# Fitting a nanobody to the charged and aromatic face of a glutaredoxin

The target, a glutaredoxin family protein from Micrococcaceae, presents a site where exposed aromatic rings lie among acidic and basic side chains. A binder has to cover the rings without stranding the nearby charges, which give up water when buried and need polar partners in return.

Target sequence: MSDHVHVEVLTKPGCHLCAEALATTEAACAEFGLSYTETNIENDAALLTQFAEEIPVLRINGTVRDFWKFDPARLRRLLAEATGPSAGR

Starting nanobody (VHH): QVQLVESGGGLVQAGGSLRLSCAASGFTEPILMMAWYRQAPGKEREWVAAISSIEDLTKYADSVKGRFTISRDNAKNTVYLQMNSLKPEDTAVYYCYVRSSLPYWGQGTQVTVSA

In silico complex, binder last:
């Protein structure tokens, strides 16, 4: 079950919105028994080029789902959909 | 097929106004953000303004704050950029950008601001 849900937050140093986004993600992931990865885009030129103006970015199973401010209720719905019986396709 | 169609560019005197439009069609996944970028000759493409389709948030580059307004019409899947108090420095090709799970770019529309 958890092997099919990979939660990632793309960030960079000095990002003013990133702390709140990470806190929201940590709380929601804990509710679902999931971990998450924080990825610093400054360490990857392709990510920096692609996402510099969109951070913080939420990706679930490699797919961009949210950015800037993460609404806790929406994030819970996304995690529920990702972990539900129809998930994984 | 995803399509982005920009319109509204042209030649205008400094101090004038233009309104850009970008109509998005063919998306099978939710649109998360729409934005405008611009590229002046010999410069790198730069971000101008963005509007979230899901959080009702807008952001602007410092160089355009107070002069440009981004807005959207969800029924038409269309984003607009109202450009007021135009300066010669605003001369560029303006590109529509639409983010779903993947990024999509328009072909661009020329804006030329004469002194």
């Amino acid at each position: 079950m958890s092997d099919h849900v990979h939660v990632e937050v793309l960030t960079k140093p000095g990002c003013h919105l990133c702390a709140e986004a990470l806190a929201t993600t940590e709380a929601a992931c804990a509710e679902f028994g999931l971990s998450y990865t924080e990825t610093n885009i400054e360490n990857d030129a392709a990510l920096l080029t692609q996402f510099a103006e969109e951070i913080p970015v939420l990706r679930i199973n490699g797919t961009v789902r949210d950015f800037w401010k993460f609404d806790p209720a929406r994030l819970r719905r996304l995690l529920a959909e990702a972990t539900g019986p129809s998930a994984g396709r | 097929q995803v399509q982005l169609v920009e319109s509204g560019g042209g030649l205008v005197q400094a101090g004038g106004s233009l309104r850009l439009s970008c109509a998005a069609s063919g998306f099978t996944e939710p649109i998360l953000m729409m934005a405008w970028y611009r590229q002046a000759p010999g410069k790198e493409r730069e971000w101008v303004a963005a509007i979230s389709s899901i959080e009702d948030l807008t952001k602007y580059a410092d160089s355009v704050k107070g002069r440009f307004t981004i807005s959207r019409d969800n029924a038409k899947n269309t984003v607009y950029l109202q450009m007021n108090s135009l300066k010669p420095e605003d001369t560029a090709v303006y590109y529509c950008y639409v983010r779903s799970s993947l990024p999509y770019w328009g072909q661009g529309t020329q804006v030329t601001v004469s002194a």

All structures and outcomes described here were computed, and none was measured. Residues are numbered sequentially along each chain, without an antibody numbering scheme.

In the starting model, the nanobody's CDR1 and CDR2 loops covered the target's F67 and W68, while CDR3 reached the target's E54. In each round, a script mutated the working design, meaning the best so far, and the variant was compared with it.

## Round 1: S101A

The binder's S101, in CDR3, only grazed the target's T63 and V64. Replacing it with alanine was predicted to be tolerated, with no real gain, so the working design was unchanged. Alanine kept the same faint contact, suggesting that the serine hydroxyl contributed little.

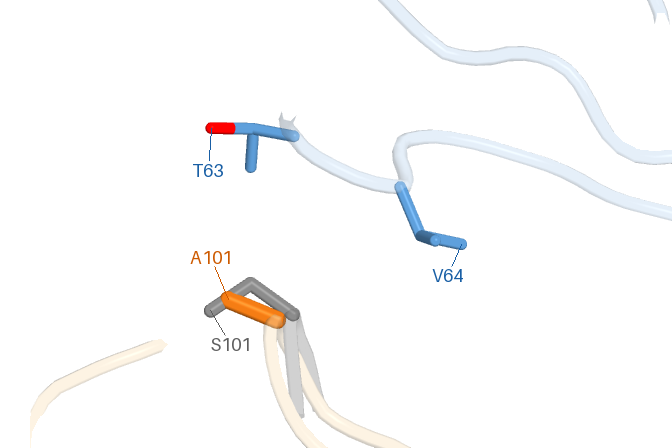
S101A beside target T63 and V64, with the old side chain in gray, the new one in orange and target residues in blue. Each close-up shows one of several predicted models, with close polar atoms joined by dashes; only those that persist from model to model count as bonds in the text.

## Round 2: S101T

The same serine, at the edge of the target's T63 and V64, next became threonine. The variant came out level in the prediction and was not kept. Threonine, larger by a methyl group, rested against target T63, but this small contact apparently added little.

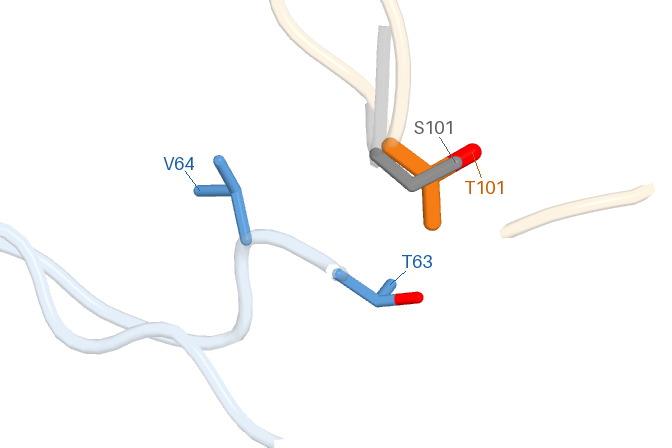
S101T with target T63 and V64.

## Round 3: A50M+R99A

The binder's A50, in CDR2, lay against target W68, and its R99, in CDR3, formed a salt bridge with target E54. With both mutated, the design came out behind in the prediction and was dropped. It could not be placed reliably on the target. Methionine may have crowded the tryptophan, or losing the salt bridge may have mattered; the pair cannot separate these explanations.

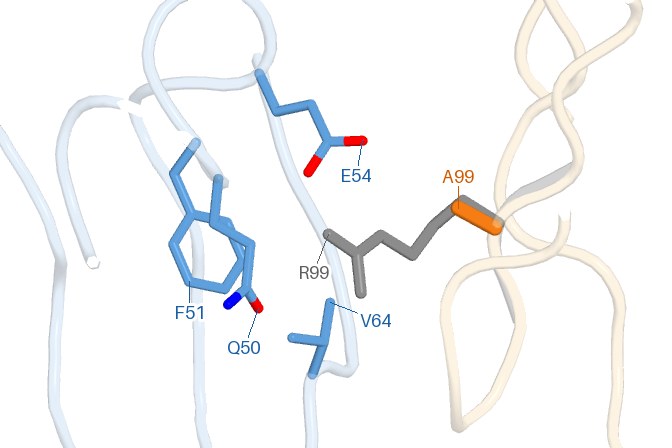
R99A laid onto the earlier design's pose, with target Q50, F51, E54 and V64.

## Round 4: K59F

In CDR2, the binder's K59 leaned on target W68. Phenylalanine here was predicted to be severely damaging and was rejected. No dependable binding arrangement emerged. Lysine can lay its flexible carbon chain along a ring while keeping its charge in water, which a rigid phenyl group may have been unable to imitate.

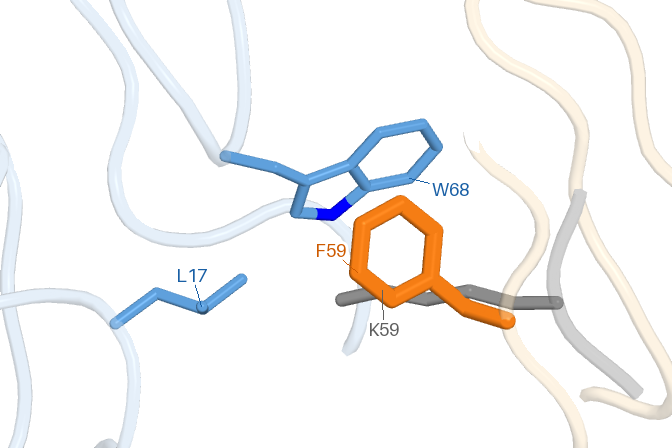
K59F with target L17 and W68.

## Round 5: S100R

The binder's S100, in CDR3, brushed target V64. Arginine made no appreciable difference in the prediction, and serine stayed. The new side chain only skimmed target V64 and F67, although the binder's R99 gained nonpolar contact with target E54. The added charge found no partner, probably explaining the lack of benefit.

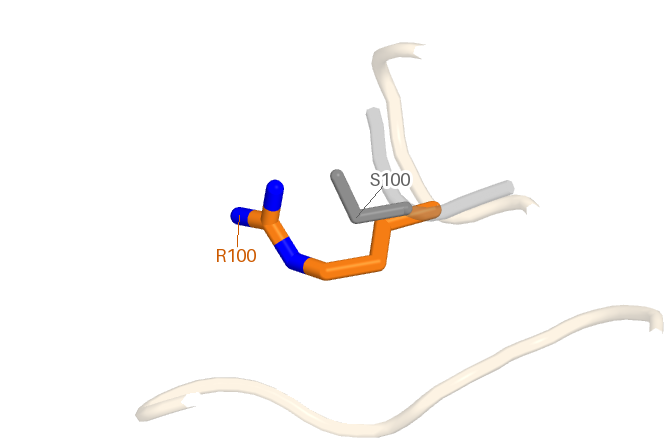
S100R, with no target residue close enough to be drawn.

## Round 6: Y97W

The binder's Y97, in CDR3, lay against target E54 and hydrogen-bonded to it. Tryptophan was predicted to be tolerated, but was not adopted.

The larger ring touched target E53 and E54 without that hydrogen bond, and the nanobody shifted. Its framework Y37 bonded to the backbone of target E53, its W47 moved from target E53 to W68, and its A50 met target F67. Its L32, however, left target V64 and R65. These gains and losses seem to have cancelled.

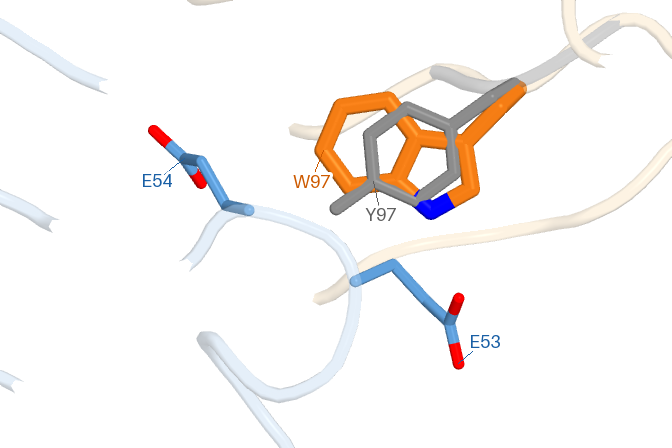
Y97W with target E53 and E54, the old binder laid onto the new pose.

## Round 7: P103K

The binder's P103, in CDR3, had no lasting contact with the target. With lysine there, the modelled interface improved, and this variant became the working design. K103 formed a hydrogen bond to the backbone of target Q50, a helix residue. Proline has no hydrogen bond donor, whereas lysine carries one on a long tether, so the gain plausibly came from reaching a previously unused backbone carbonyl.

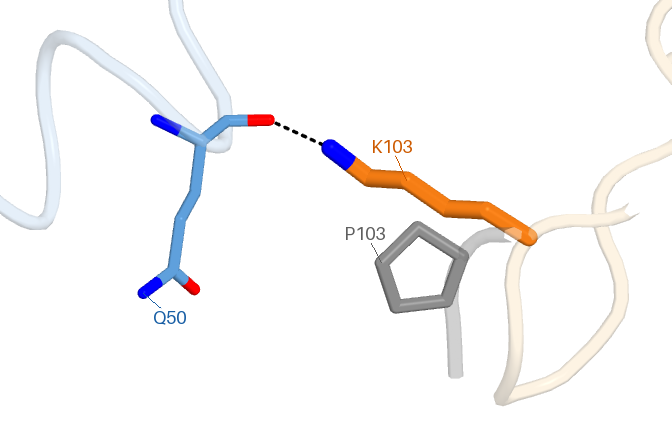
P103K with target Q50.

## Round 8: T58I+R99L

The binder's T58, in CDR2, lightly touched target W68, while its R99 paired with target E54 and lay against F67. The double mutation was predicted to be damaging and was discarded, with no trustworthy placement on the target. Leucine cannot form a salt bridge, and both variants lacking R99 fell behind. That casts suspicion on removing the arginine, although each also carried another mutation.

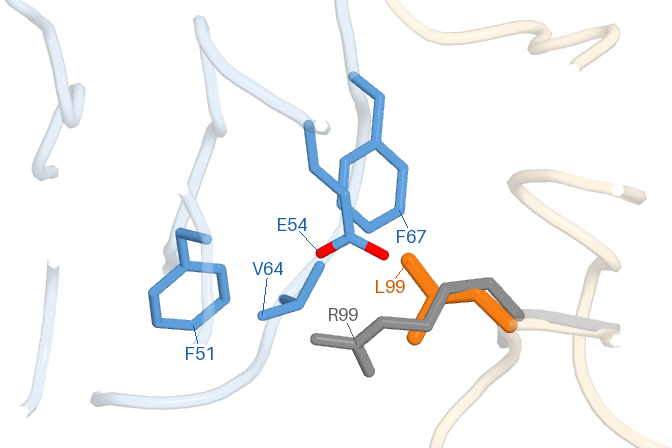
R99L laid onto the earlier design's pose, with target F51, E54, V64 and F67.

## Round 9: M33H

From CDR1, the binder's M33 touched target E54, F67 and W68. Histidine was predicted to be advantageous and joined K103 in the working design. It preserved those contacts and added a hydrogen bond to target E54. Its ring likely suits this boundary between acidic and aromatic surface, offering a flat face to the target's rings and an NH group to the carboxylate.

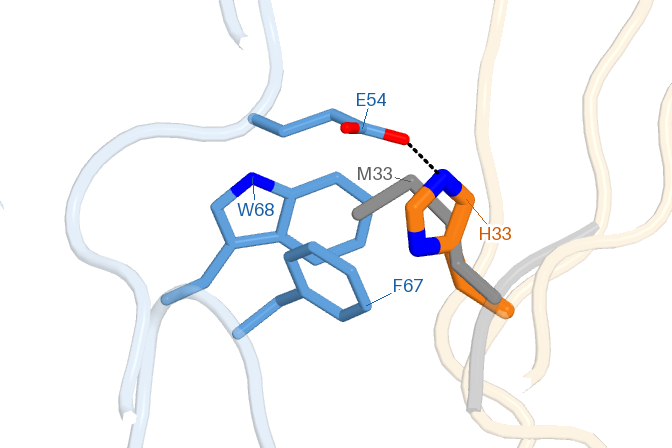
M33H with target E54, F67 and W68.

## Round 10: L57E

The binder's L57, in CDR2, rested on target W68 and K69. With glutamate in its place, the modelled interface deteriorated, so leucine was retained.

E57 formed a salt bridge with target R74 but also approached the negatively charged target D66. The nanobody shifted, gaining contacts through its A35 and Y37 while losing others through its L32, W47 and S52. The salt bridge probably could not repay the repulsion and the loss of leucine's cover over the tryptophan.

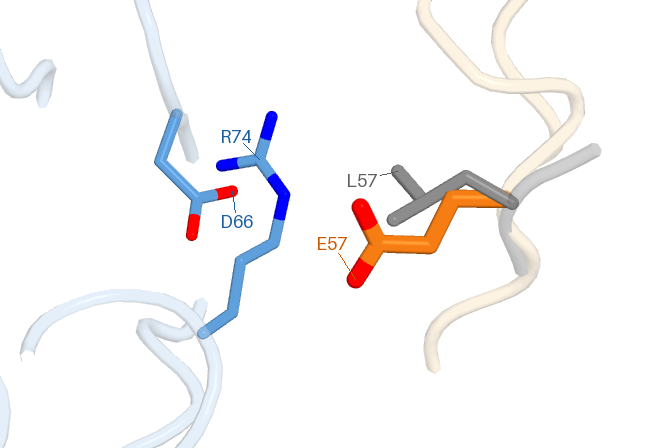
L57E with target D66 and R74, the old binder laid onto the new pose.

## Round 11: I54L

The binder's I54, in CDR2, lay against target R74. Its isomer leucine came out behind in the prediction and was set aside. L54 touched target D71 instead, while the binder's W47 lost target E53 and its L57 lost target K69. In this setting, the altered branching may have unsettled the surrounding fit, even though the binder's E55 no longer sat near the like charge of target D71.

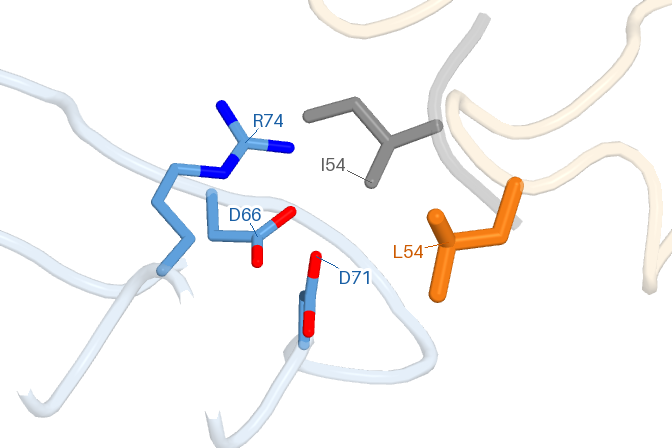
I54L with target D66, D71 and R74.

## Round 12: I51A

The binder's I51, in CDR2, made only glancing contact with target W68. The alanine variant came out far behind in the prediction and was not kept. Its position on the target was left uncertain. So slight a contact does not explain the loss, but this isoleucine usually points into a nanobody's core and may have supported the loop.

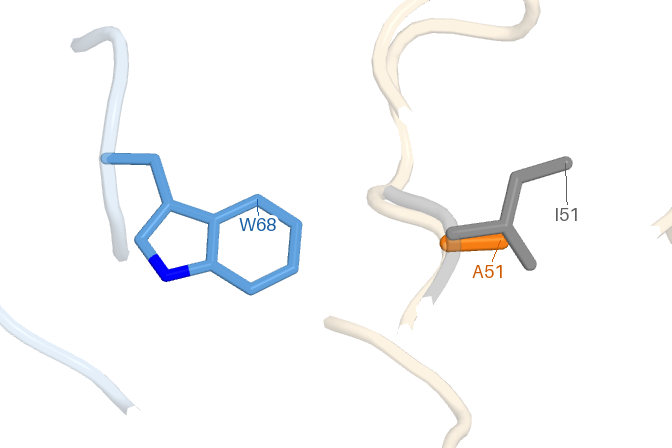
I51A with target W68.

## Round 13: S53W+I54L

In CDR2, the binder's S53 had no persistent target contact, and its I54 lay against target R74. Mutated together, they came out ahead in the prediction, and both entered the working design.

W53 made no persistent contact either, while L54 now rested on target R74. Since I54L alone had been unfavorable in the same background, tryptophan made the difference alongside leucine, though it was never tried alone. The contacts do not show how; an effect on loop shape is one possibility.

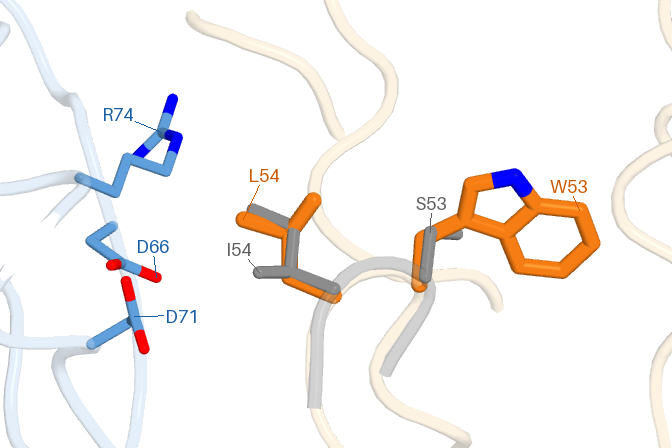
S53W+I54L with target D66, D71 and R74.

## Round 14: Y97L

The binder's Y97 still hydrogen-bonded to target E54. Swapping it for leucine left the prediction essentially unchanged, and tyrosine remained. L97 hardly reached the glutamate. Together with Y97W, this suggests that the tyrosine's hydrogen bond was dispensable, perhaps because the target carboxylate had other partners.

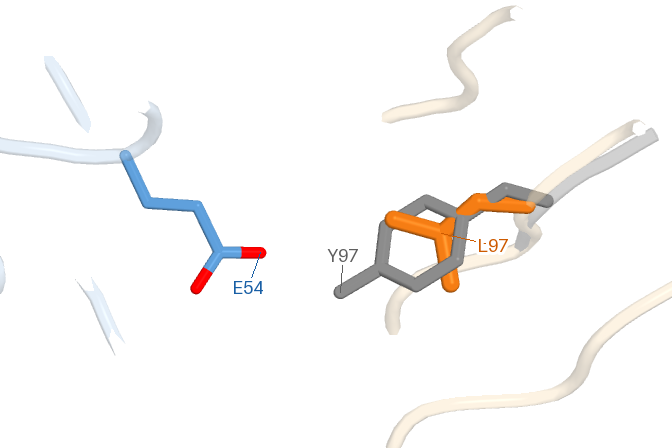
Y97L with target E54.

## Round 15: S101K

The binder's S101 was still just skirting target T63 and V64. With lysine, the modelled interface deteriorated sharply, and the mutation was rejected. The nanobody adopted a different pose in which K101 had no stable target contact. Because alanine and threonine were tolerated, length or positive charge is the likely difficulty, though the contacts reveal no specific clash.

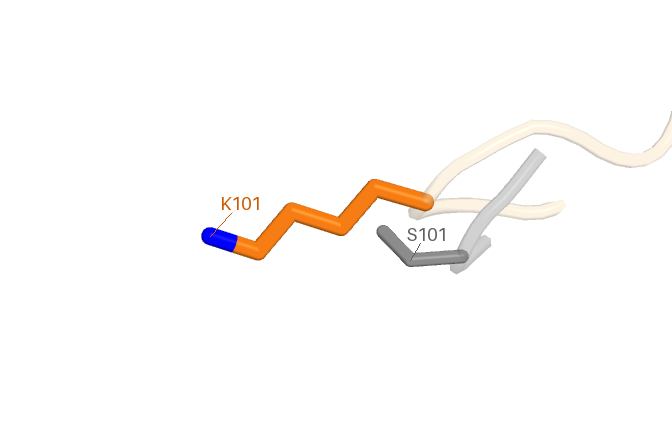
S101K, the old binder laid onto the new pose, with no target residue close enough to be drawn.

## Round 16: K103A

The binder's K103 hydrogen-bonded to the backbone of target Q50. Shortening it to alanine was predicted to be damaging, so lysine stayed. A103 lost hold of the target, the binder's H33 lost target W68, and its R99 lost target F67. New contacts through the binder's L32, S52 and Y97 apparently did not compensate. The earlier gain thus seems to have required lysine's side chain, beyond simply removing proline.

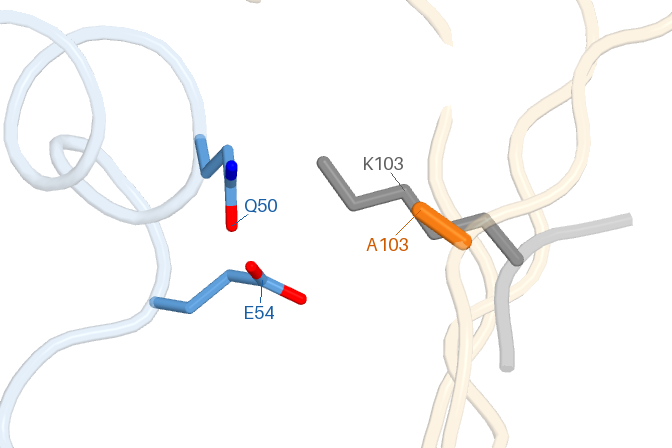
K103A with target Q50 and E54.

## Round 17: L57M

The binder's L57, lying across target W68 and K69, was changed to methionine. This was predicted to be strongly damaging and was not carried forward. M57 kept target W68 but exchanged K69 for L17. That exchange hardly explains so large an effect, but with glutamate also unfavorable, leucine's compact, branched shape may matter as well as its hydrophobicity.

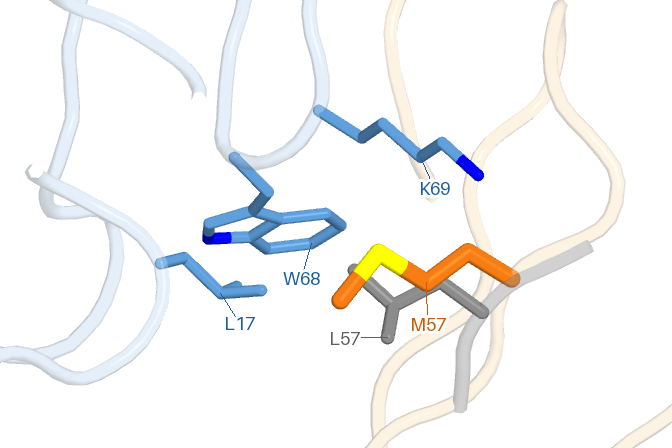
L57M with target L17, W68 and K69.

## The final design

The best design overall came from round 13 and carried M33H+S53W+I54L+P103K. It came out far ahead of the starting nanobody in the prediction, and its interface was modelled with confidence.

Final sequence: QVQLVESGGGLVQAGGSLRLSCAASGFTEPILHMAWYRQAPGKEREWVAAISWLEDLTKYADSVKGRFTISRDNAKNTVYLQMNSLKPEDTAVYYCYVRSSLKYWGQGTQVTVSA

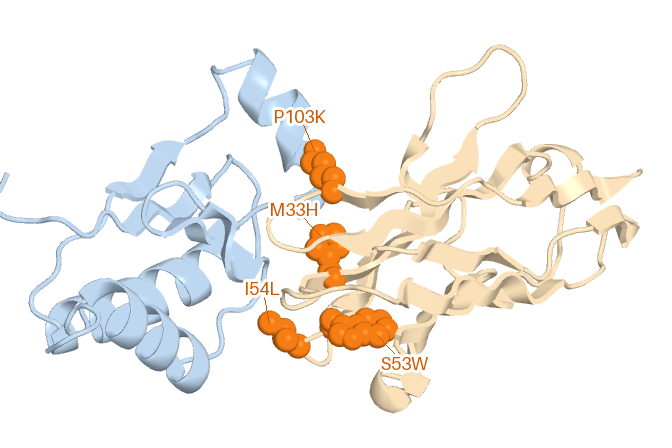
The whole final complex, with the target in pale blue, the binder in pale orange and side chains that differ from the start as orange spheres.

## What this target wants from a binder

The predictions favor close cover of the target's F67 and W68, combined with polar partners for its E54. Binder H33 served both needs. Binder R99 supplied the salt bridge and looks worth keeping, although it was never mutated alone. A long donor at binder position 103, here lysine, extended the interface to the backbone of target Q50.

Around target W68, the models favor keeping the binder's L57 and K59, with I51 as probable support and the small A50 and S52 alongside. Binder L32 covered target R65 and F67, and binder W47 met target E53, though neither was varied. Against target R74, the favored choice was leucine at binder position 54, but only with W53 beside it. Binder positions 97 and 100 accepted the replacements tried without benefit, as did 101 when its side chain stayed small.

On the binder, the predictions argue against phenylalanine at 59, glutamate or methionine at 57, alanine at 51 or 103, and lysine at 101. They also suggest caution with acidic side chains near target D66 and D71, where even a new salt bridge to target R74 came with a poorer modelled interface.